Scientist: The target is the putative flagellar protein FlbD from Citricoccus, possibly just one domain of it: MTMILLTTLRGERFGLNPDLVEEIRANGANCVVTMITGRSHTAREDIDAVQEILHDHRVDLLRQASHPSGESREQSSRPERSRHHPDHPDYLTPVPDKEH

The starting design is a 94-residue minibinder: SLNLSKEERERLELNIRRAYEFIPMVERQIRSLKRVKDLSDFMSEENFNEIVEVADEFIEKVKDEPKLVYMLRFYKREFKRNYKRALRRLRAQQ

In silico complex, binder last:
Amino acid sequence: MTMILLTTLRGERFGLNPDLVEEIRANGANCVVTMITGRSHTAREDIDAVQEILHDHRVDLLRQASHPSGESREQSSRPERSRHHPDHPDYLTPVPDKEH
Amino acid sequence: SLNLSKEERERLELNIRRAYEFIPMVERQIRSLKRVKDLSDFMSEENFNEIVEVADEFIEKVKDEPKLVYMLRFYKREFKRNYKRALRRLRAQQ
Repeated sequence: MTMILLTTLRGERFGLNPDLVEEIRANGANCVVTMITGRSHTAREDIDAVQEILHDHRVDLLRQASHPSGESREQSSRPERSRHHPDHPDYLTPVPDKEH
Repeated sequence: SLNLSKEERERLELNIRRAYEFIPMVERQIRSLKRVKDLSDFMSEENFNEIVEVADEFIEKVKDEPKLVYMLRFYKREFKRNYKRALRRLRAQQ
């Protein structure tokens, strides 16, 4: 589980579990983040920055779930052409792409 | 020669950097107070007190940096003044 990082008013970085965020509220140029437990955290980041951080976290999770590391698929162009018949010229060999 | 250990000097330098980063945040809050038009968007007294408390903490942590102390005191005073002015303005609009 990945935490998001925010900054206290004192300049210290702190992590919180974004799955447990109930509400964010603007506090002028700062943001108050309220957890489902009822605890609140004041961040130096404004509400737009916190919103973006939460959004980017969700996007990153979805990308990780769609492309587990270590799998270089699919890539997968098909191989396979007959050696004694002409290649299909309209598309050059699909460059097999391979994620390292 | 210096009377601070390496660790004490590093901590002071960190506090100085954090205080310099705190000042622009306070400046943004002052701008927000000048623009706020609705009591529902106004910061609570609790959040106001928290910002003032942090300003006072920085003033103590960097007390040997007179330029920085002056800036922190200036922005703390401006923040408090603008909070009170905004609150009075919003209450008069009720």

How does it sit?

Colleague: Every structure and outcome here is computed, and none is measured. From the binder's first helix, Arg18 meets the target's Gly11, Glu12 and Arg44, Phe22 and Met25 lie against Arg44, and Gln29 and Ser32 face the loop around Gly28. From its second helix, Asn47 meets target Asn27, while Glu50, Val54, Glu57 and Phe58 gather around Leu9 and Arg10.

Scientist: What happens with S32G and F58L?

Colleague: The mutant ranks far lower, with no reliable placement on the target. Binder Ser32 originally touches target Gly28, and Phe58 rests against Arg10. Glycine may loosen the helix and leucine removes an aromatic face, but their effects can't be separated here.

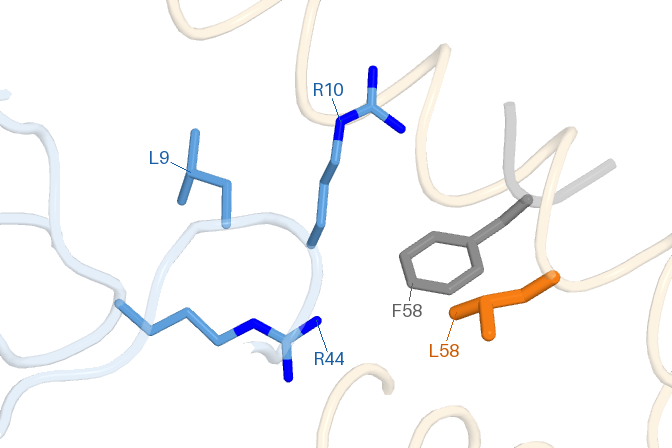
F58L near target Leu9, Arg10 and Arg44, with the old side chain gray, the new one orange and target residues blue. Only one of the repeated predictions is pictured each time, with dashes for its possible hydrogen bonds; only those that persist from model to model count as bonds in the text.

Scientist: And M25Q with F58Q?

Colleague: Predicted affinity falls sharply, and the binder's position becomes uncertain. Its Met25 normally lies against target Leu9, Asn30 and Arg44. Polar glutamines there and at Phe58 probably make poor replacements for nonpolar packing.

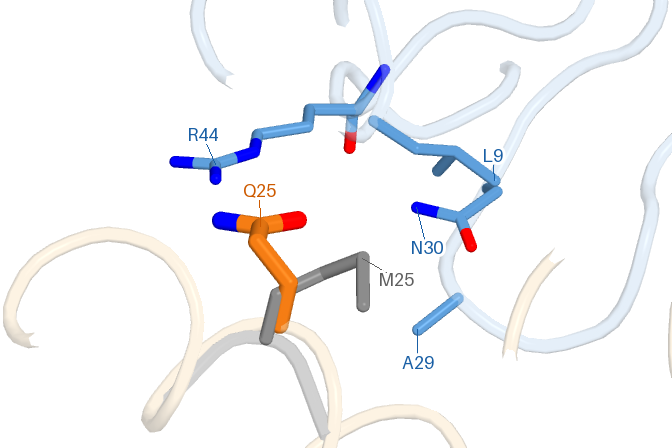
M25Q overlaid on the earlier pose, near target Leu9, Asn30 and Arg44.

Scientist: What about E27K and S32Y, both in the first helix?

Colleague: This mutant ranks higher and becomes the best design so far. Binder Lys27 only grazes target Thr93 and Val95, where glutamate had no lasting contact, and Tyr32 keeps serine's contact with Gly28. The binder resettles: its Gln29 leaves target Asn27 and Gly28, while its Arg28 gains a salt bridge to Asp46 and hydrogen bonds to the backbone of Ala29 and Arg44. Those bonds may explain the gain, though neither substitution can claim it alone.

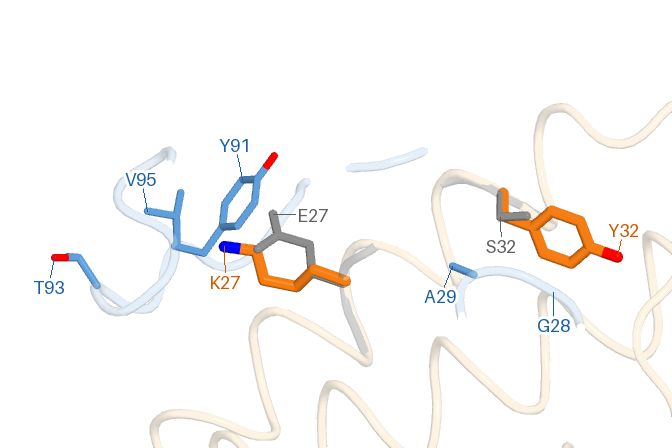
S32Y and E27K near target Gly28, Ala29, Thr93 and Val95, with the old binder overlaid on the new pose.

Scientist: Suppose we add Q29H and F58L?

Colleague: The ranking hardly moves, so neither is kept. Binder His29 preserves glutamine's hydrogen bonds to target Ala29 and Asn30 and also touches Gly28. Leu58 loses Arg10, and binder Arg18 leaves Gly11 and Glu12. In this setting, at least, the ring at 58 appears dispensable.

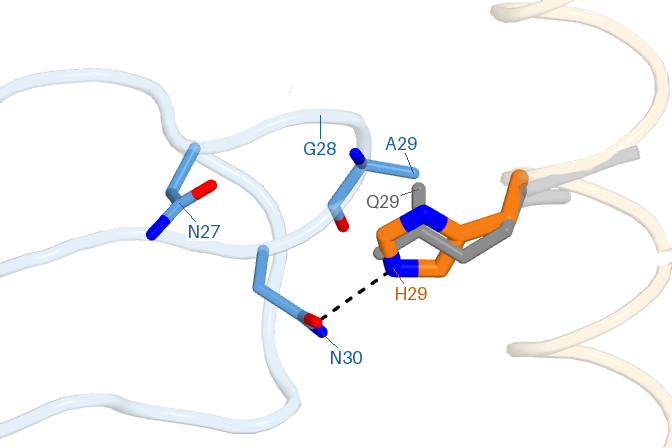
Q29H beside target Gly28, Ala29 and Asn30.

Scientist: How do N47L and K67M fare?

Colleague: They are predicted to strengthen binding, and this is now the best design so far. Binder Leu47 trades asparagine's hydrogen bonds with target Asn27 and Asn30 for packing against them. Binder Met25 gains contact with Leu9, and Arg28 with Ala29. Position 67, in the third helix, stays off the target, so leucine's fit is the likelier cause, though it isn't isolated.

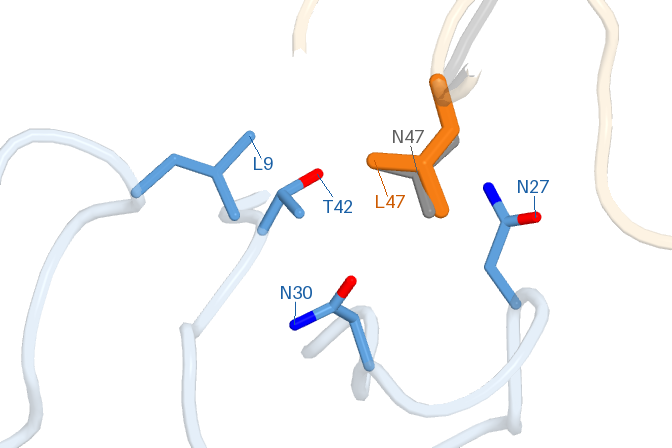
N47L near target Leu9, Asn27, Asn30 and Thr42.

Scientist: With those carried forward, what do P24R and R28I do?

Colleague: Predicted affinity falls. Binder Arg24 adds a salt bridge to target Asp90, which proline only rests against. But Ile28 cannot make arginine's backbone hydrogen bonds or its bridge to Asp46, and binder Arg18 and Phe22 lose Arg44. The new charge pair apparently doesn't repay those losses.

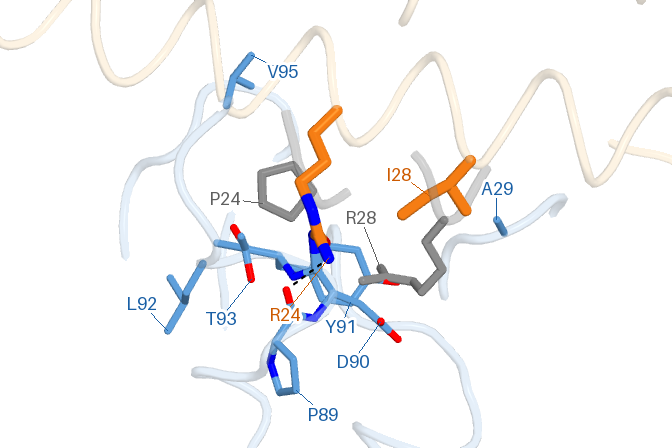
R28I and P24R near target Ala29, Pro89 and Asp90.

Scientist: What of E21Y and F22Y?

Colleague: The mutant is expected to be a weaker binder. Its Tyr21 makes a backbone hydrogen bond to target Arg44, which glutamate only brushes, and Tyr22 keeps Arg44 while adding Leu9. Binder Glu53 loses its salt bridge to Arg10, which may matter, but the contacts don't clearly explain the decline.

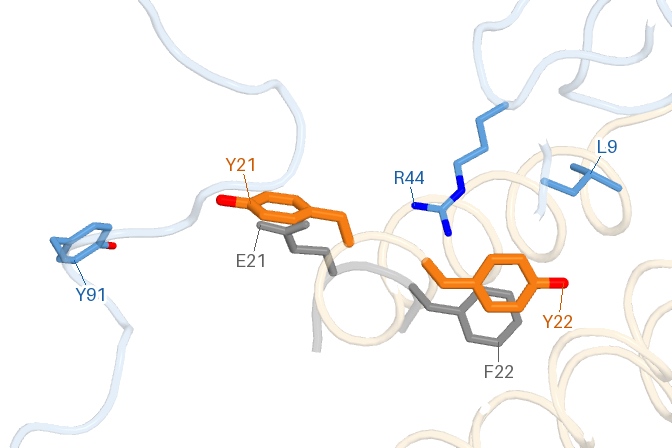
E21Y and F22Y near target Leu9, Arg44 and Tyr91.

Scientist: And Y32F with L47A?

Colleague: That ranks much lower. Binder Phe32 keeps target Gly28 but loses Ala29, and Ala47 scarcely reaches Asn27, leaving Asn30 behind. The binder moves, and its Arg28 loses its backbone hydrogen bonds to the target. Alanine is probably too small, although tyrosine's missing hydroxyl could contribute.

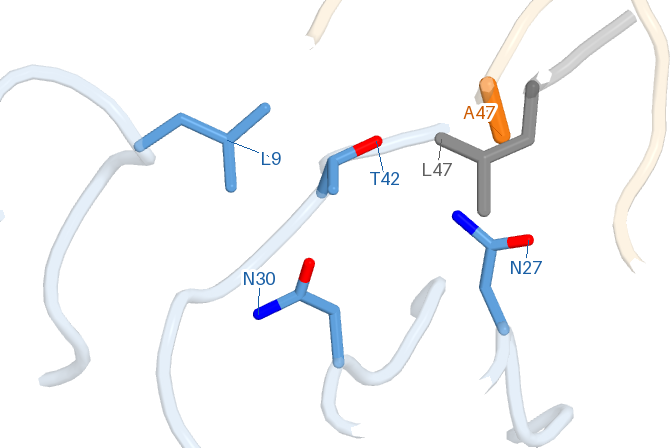
L47A near target Asn27 and Asn30.

Scientist: How about K27R and M43P?

Colleague: They are predicted to weaken binding. Neither lysine nor arginine at binder position 27 holds the target. Pro43, in the loop between the first two helices, sits closer against target Gly28 than methionine does. However, binder Arg28 loses Asp46 and Leu47 loses Asn30, perhaps because proline constrains the loop.

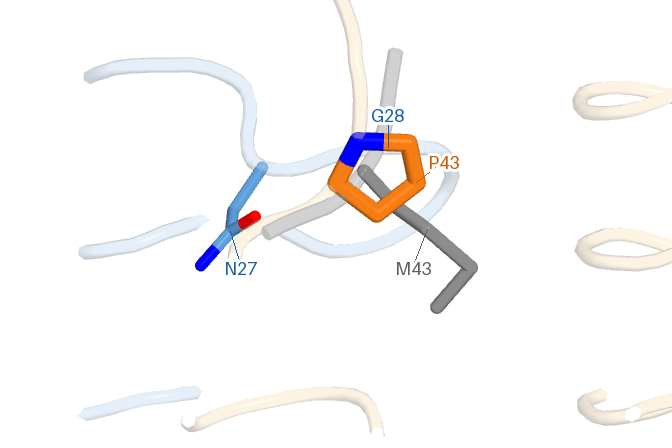
M43P beside target Asn27 and Gly28.

Scientist: What comes of E21K and Q29S?

Colleague: Predicted affinity is about unchanged, and the best design so far stands. Binder Lys21 skims target Arg44, as glutamate does. The shorter Ser29 gives up hydrogen bonds to Ala29 and Asn30, while the binder shifts and its Met43 settles against Gly28. Glutamine's bonds seem not to be essential.

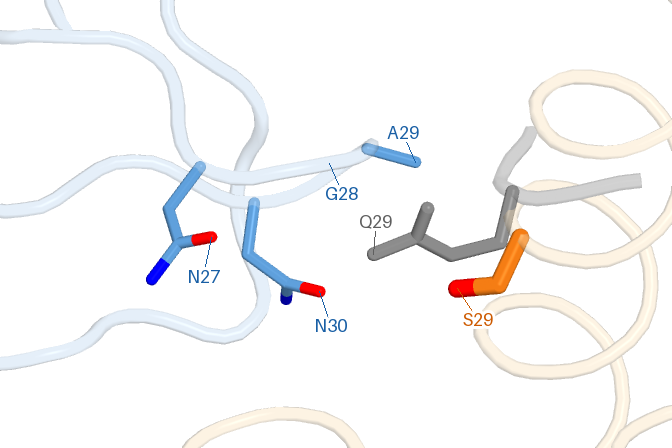
Q29S near target Ala29 and Asn30.

Scientist: And E50R with E53H, in the second helix?

Colleague: The mutant is expected to be a far weaker binder, and no dependable complex emerges. Both binder glutamates normally form salt bridges with target Arg10, and Glu50 also touches Leu9. Removing their negative charge and adding a positive one plausibly turns attraction into repulsion.

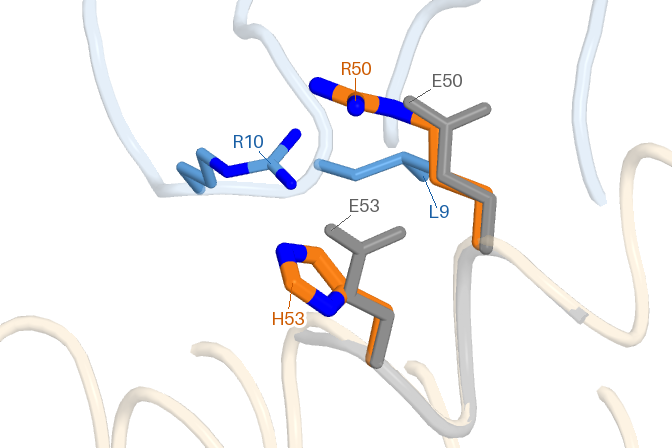
E50R and E53H overlaid on the earlier pose, near target Leu9 and Arg10.

Scientist: What about F22L and E57K?

Colleague: Predicted affinity drops steeply. Binder Leu22 still lies against target Arg44, as phenylalanine does. Lys57 replaces a salt bridge with a like charge beside Arg10, and the bridges from binder Glu50 and Glu53 vanish too. Charge reversal looks the likelier cause.

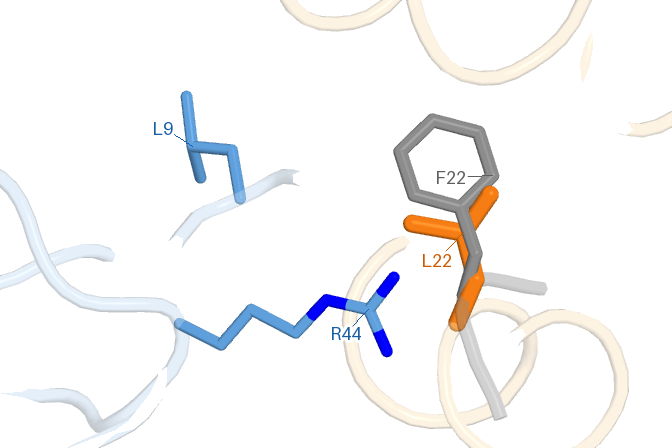
F22L near target Leu9 and Arg44.

Scientist: Where do R28Y and L47E leave things?

Colleague: They rank far lower. Binder Tyr28 touches target Ala29 but lacks arginine's hydrogen bonds and bridge to Asp46. Glu47 keeps Asn27 and swaps Asn30 for Val32 and a salt bridge to Arg25. In the altered pose, binder Arg18 and Ser44 lose backbone hydrogen bonds. Again, a new charge pair seems insufficient to offset such losses.

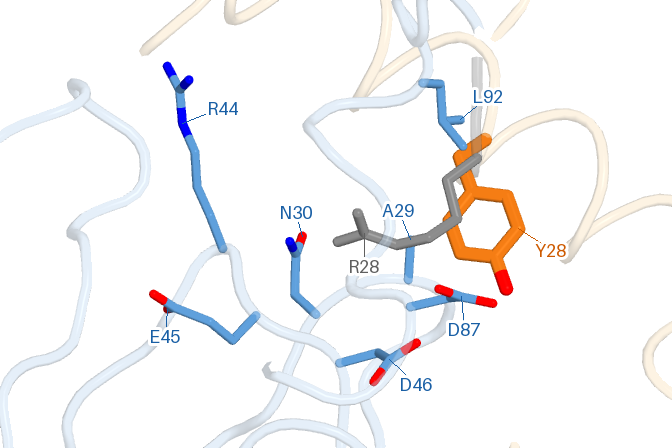
R28Y near target Ala29, Arg44 and Asp46.

Scientist: And I23T with F58I?

Colleague: These are predicted to weaken binding greatly, leaving the pose unresolved. Binder Ile23, in the first helix, makes no lasting target contact, while Phe58 touches Arg10. Since leucine at 58 was tolerated once, the lost contact alone is a poor explanation. Threonine or the branched isoleucine might disturb the binder's own fold.

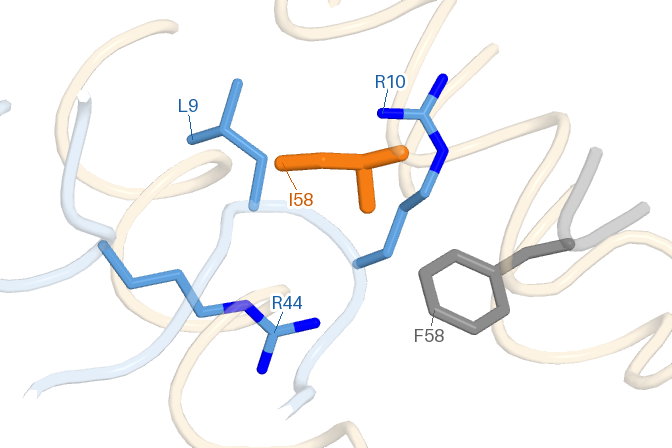
F58I overlaid on the earlier pose, near target Leu9, Arg10 and Arg44.

Scientist: What do F22E and E50W give?

Colleague: A much lower ranking, without a trustworthy pose. Glutamate replaces the binder's nonpolar surface against target Arg44, and bulky tryptophan removes a salt bridge to Arg10 and may crowd Leu9. Either could be responsible.

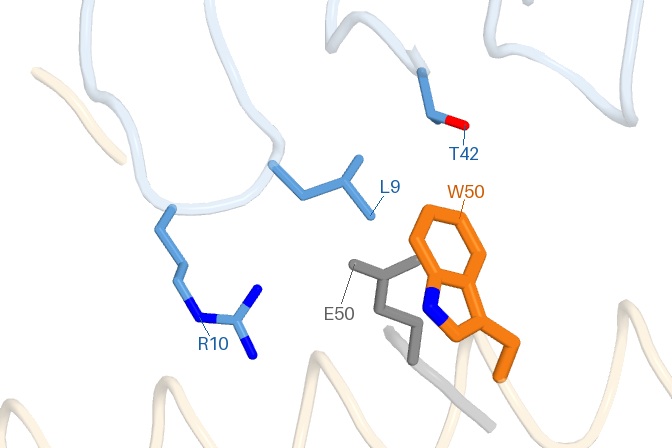
E50W overlaid on the earlier pose, near target Leu9, Arg10 and Thr42.

Scientist: How does Q29E with L47R do?

Colleague: Predicted affinity plunges, and the binder finds no convincing placement. Both substitutions put charges where neutral side chains meet the target's loop from Asn27 to Asn30. Binder position 29 accepted histidine and serine, so I suspect the added charge or arginine's length at 47.

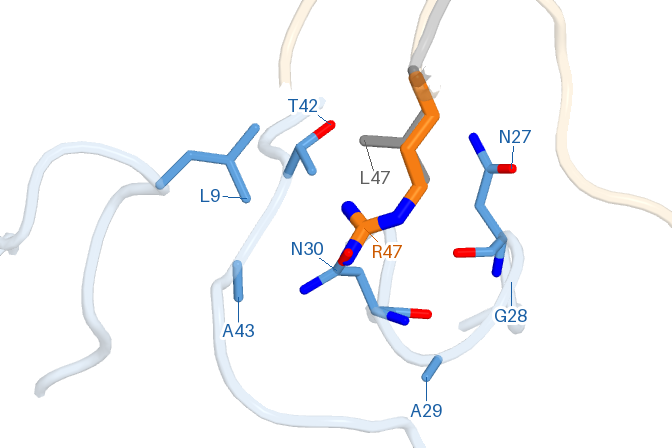
L47R overlaid on the earlier pose, near target Asn27, Asn30 and Thr42.

Scientist: And S44H with V54Y?

Colleague: The mutant ranks lower. In the binder's loop, His44 keeps the backbone hydrogen bond to target Asn27 but loses serine's side-chain bond. Tyr54 touches Leu9 and Arg10, as valine does. The extra bulk may displace the binder, whose Met25 loses Leu9 and whose Arg18 loses Arg44.

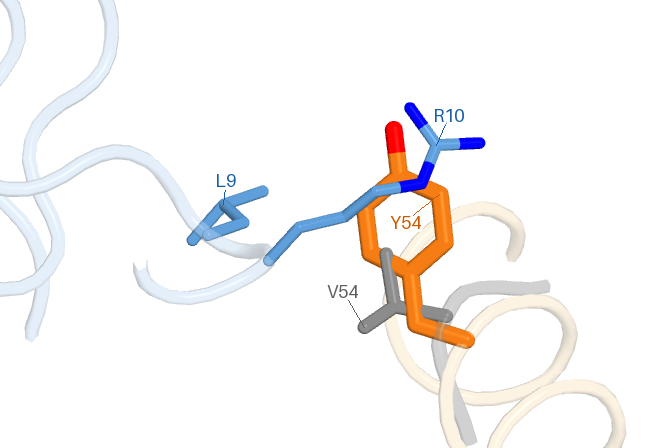
V54Y beside target Leu9 and Arg10.

Scientist: What about K27W and M43H?

Colleague: Expect a much weaker binder. Binder Trp27 stays clear of the target, like lysine, and His43 only brushes Asn27 and Gly28, like methionine. Target Asn30 loses binder Leu47 and gains Met25. These small changes don't account for so large a fall.

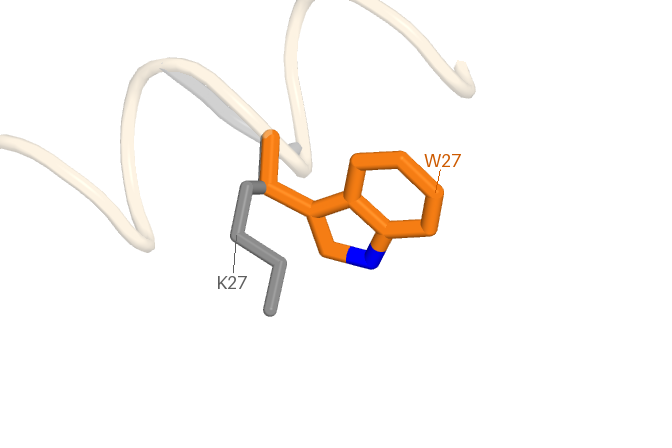
K27W with the old binder overlaid on the new pose and no target residue near enough to draw.

Scientist: And R31K with E57Q?

Colleague: That pair is predicted to weaken binding. Binder position 31, in the first helix, has no persistent target contact either way. Gln57 turns the salt bridge to target Arg10 into a hydrogen bond, and binder Arg28 loses some contact with Ala29. The milder decline than with lysine at 57 suggests that losing attraction costs less than adding repulsion.

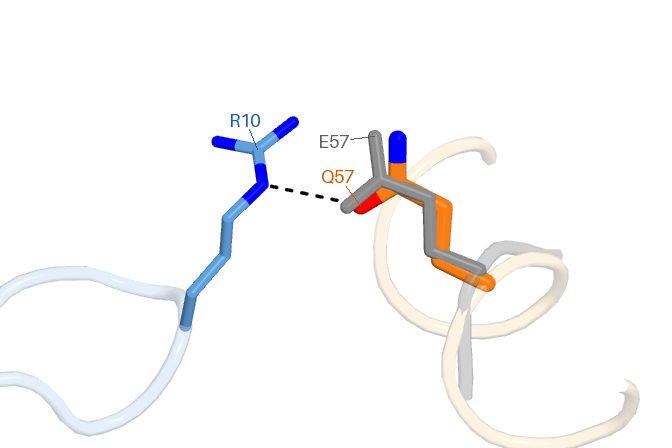
E57Q beside target Arg10.

Scientist: So which design is best overall?

Colleague: The one carrying E27K, S32Y, N47L and K67M ranks far higher than the start, with a confidently predicted interface: SLNLSKEERERLELNIRRAYEFIPMVKRQIRYLKRVKDLSDFMSEELFNEIVEVADEFIEKVKDEPMLVYMLRFYKREFKRNYKRALRRLRAQQ

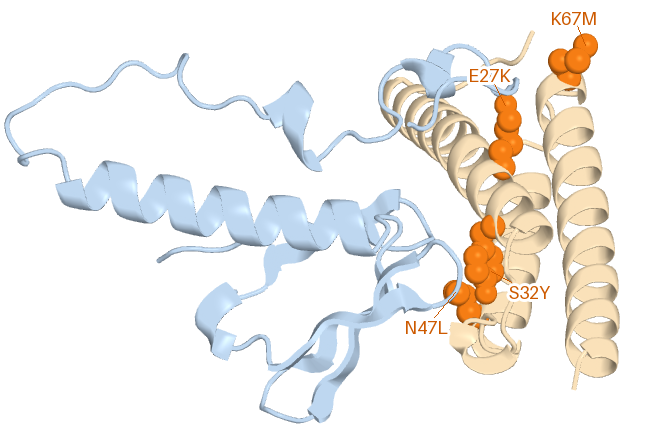
The final complex, with the target pale blue, the binder pale orange and side chains that differ from the start as orange spheres.

Scientist: What does this target want from a binder?

Colleague: The predictions favor glutamates at binder positions 50, 53 and 57 around target Arg10, and arginine at 28 to reach Asp46 and the nearby backbone. They favor nonpolar packing from Phe22, Met25 and Val54 across the target's Arg44 and Leu9, with Arg18 meeting Gly11 and Glu12. Along the target's loop from Asn27 to Asn30, the preferred set is Tyr32, a small polar Ser44 and a medium-sized nonpolar Leu47. Binder positions 21 and 29 allow some variety.

Because substitutions came in pairs, each preference is an inference. Still, the predictions argue against positive charge beside target Arg10, replacing binder Arg28, shrinking or charging Leu47, and extra bulk at 50 or 54. They also caution against treating binder positions 23 and 27 as free merely because they hardly meet the target.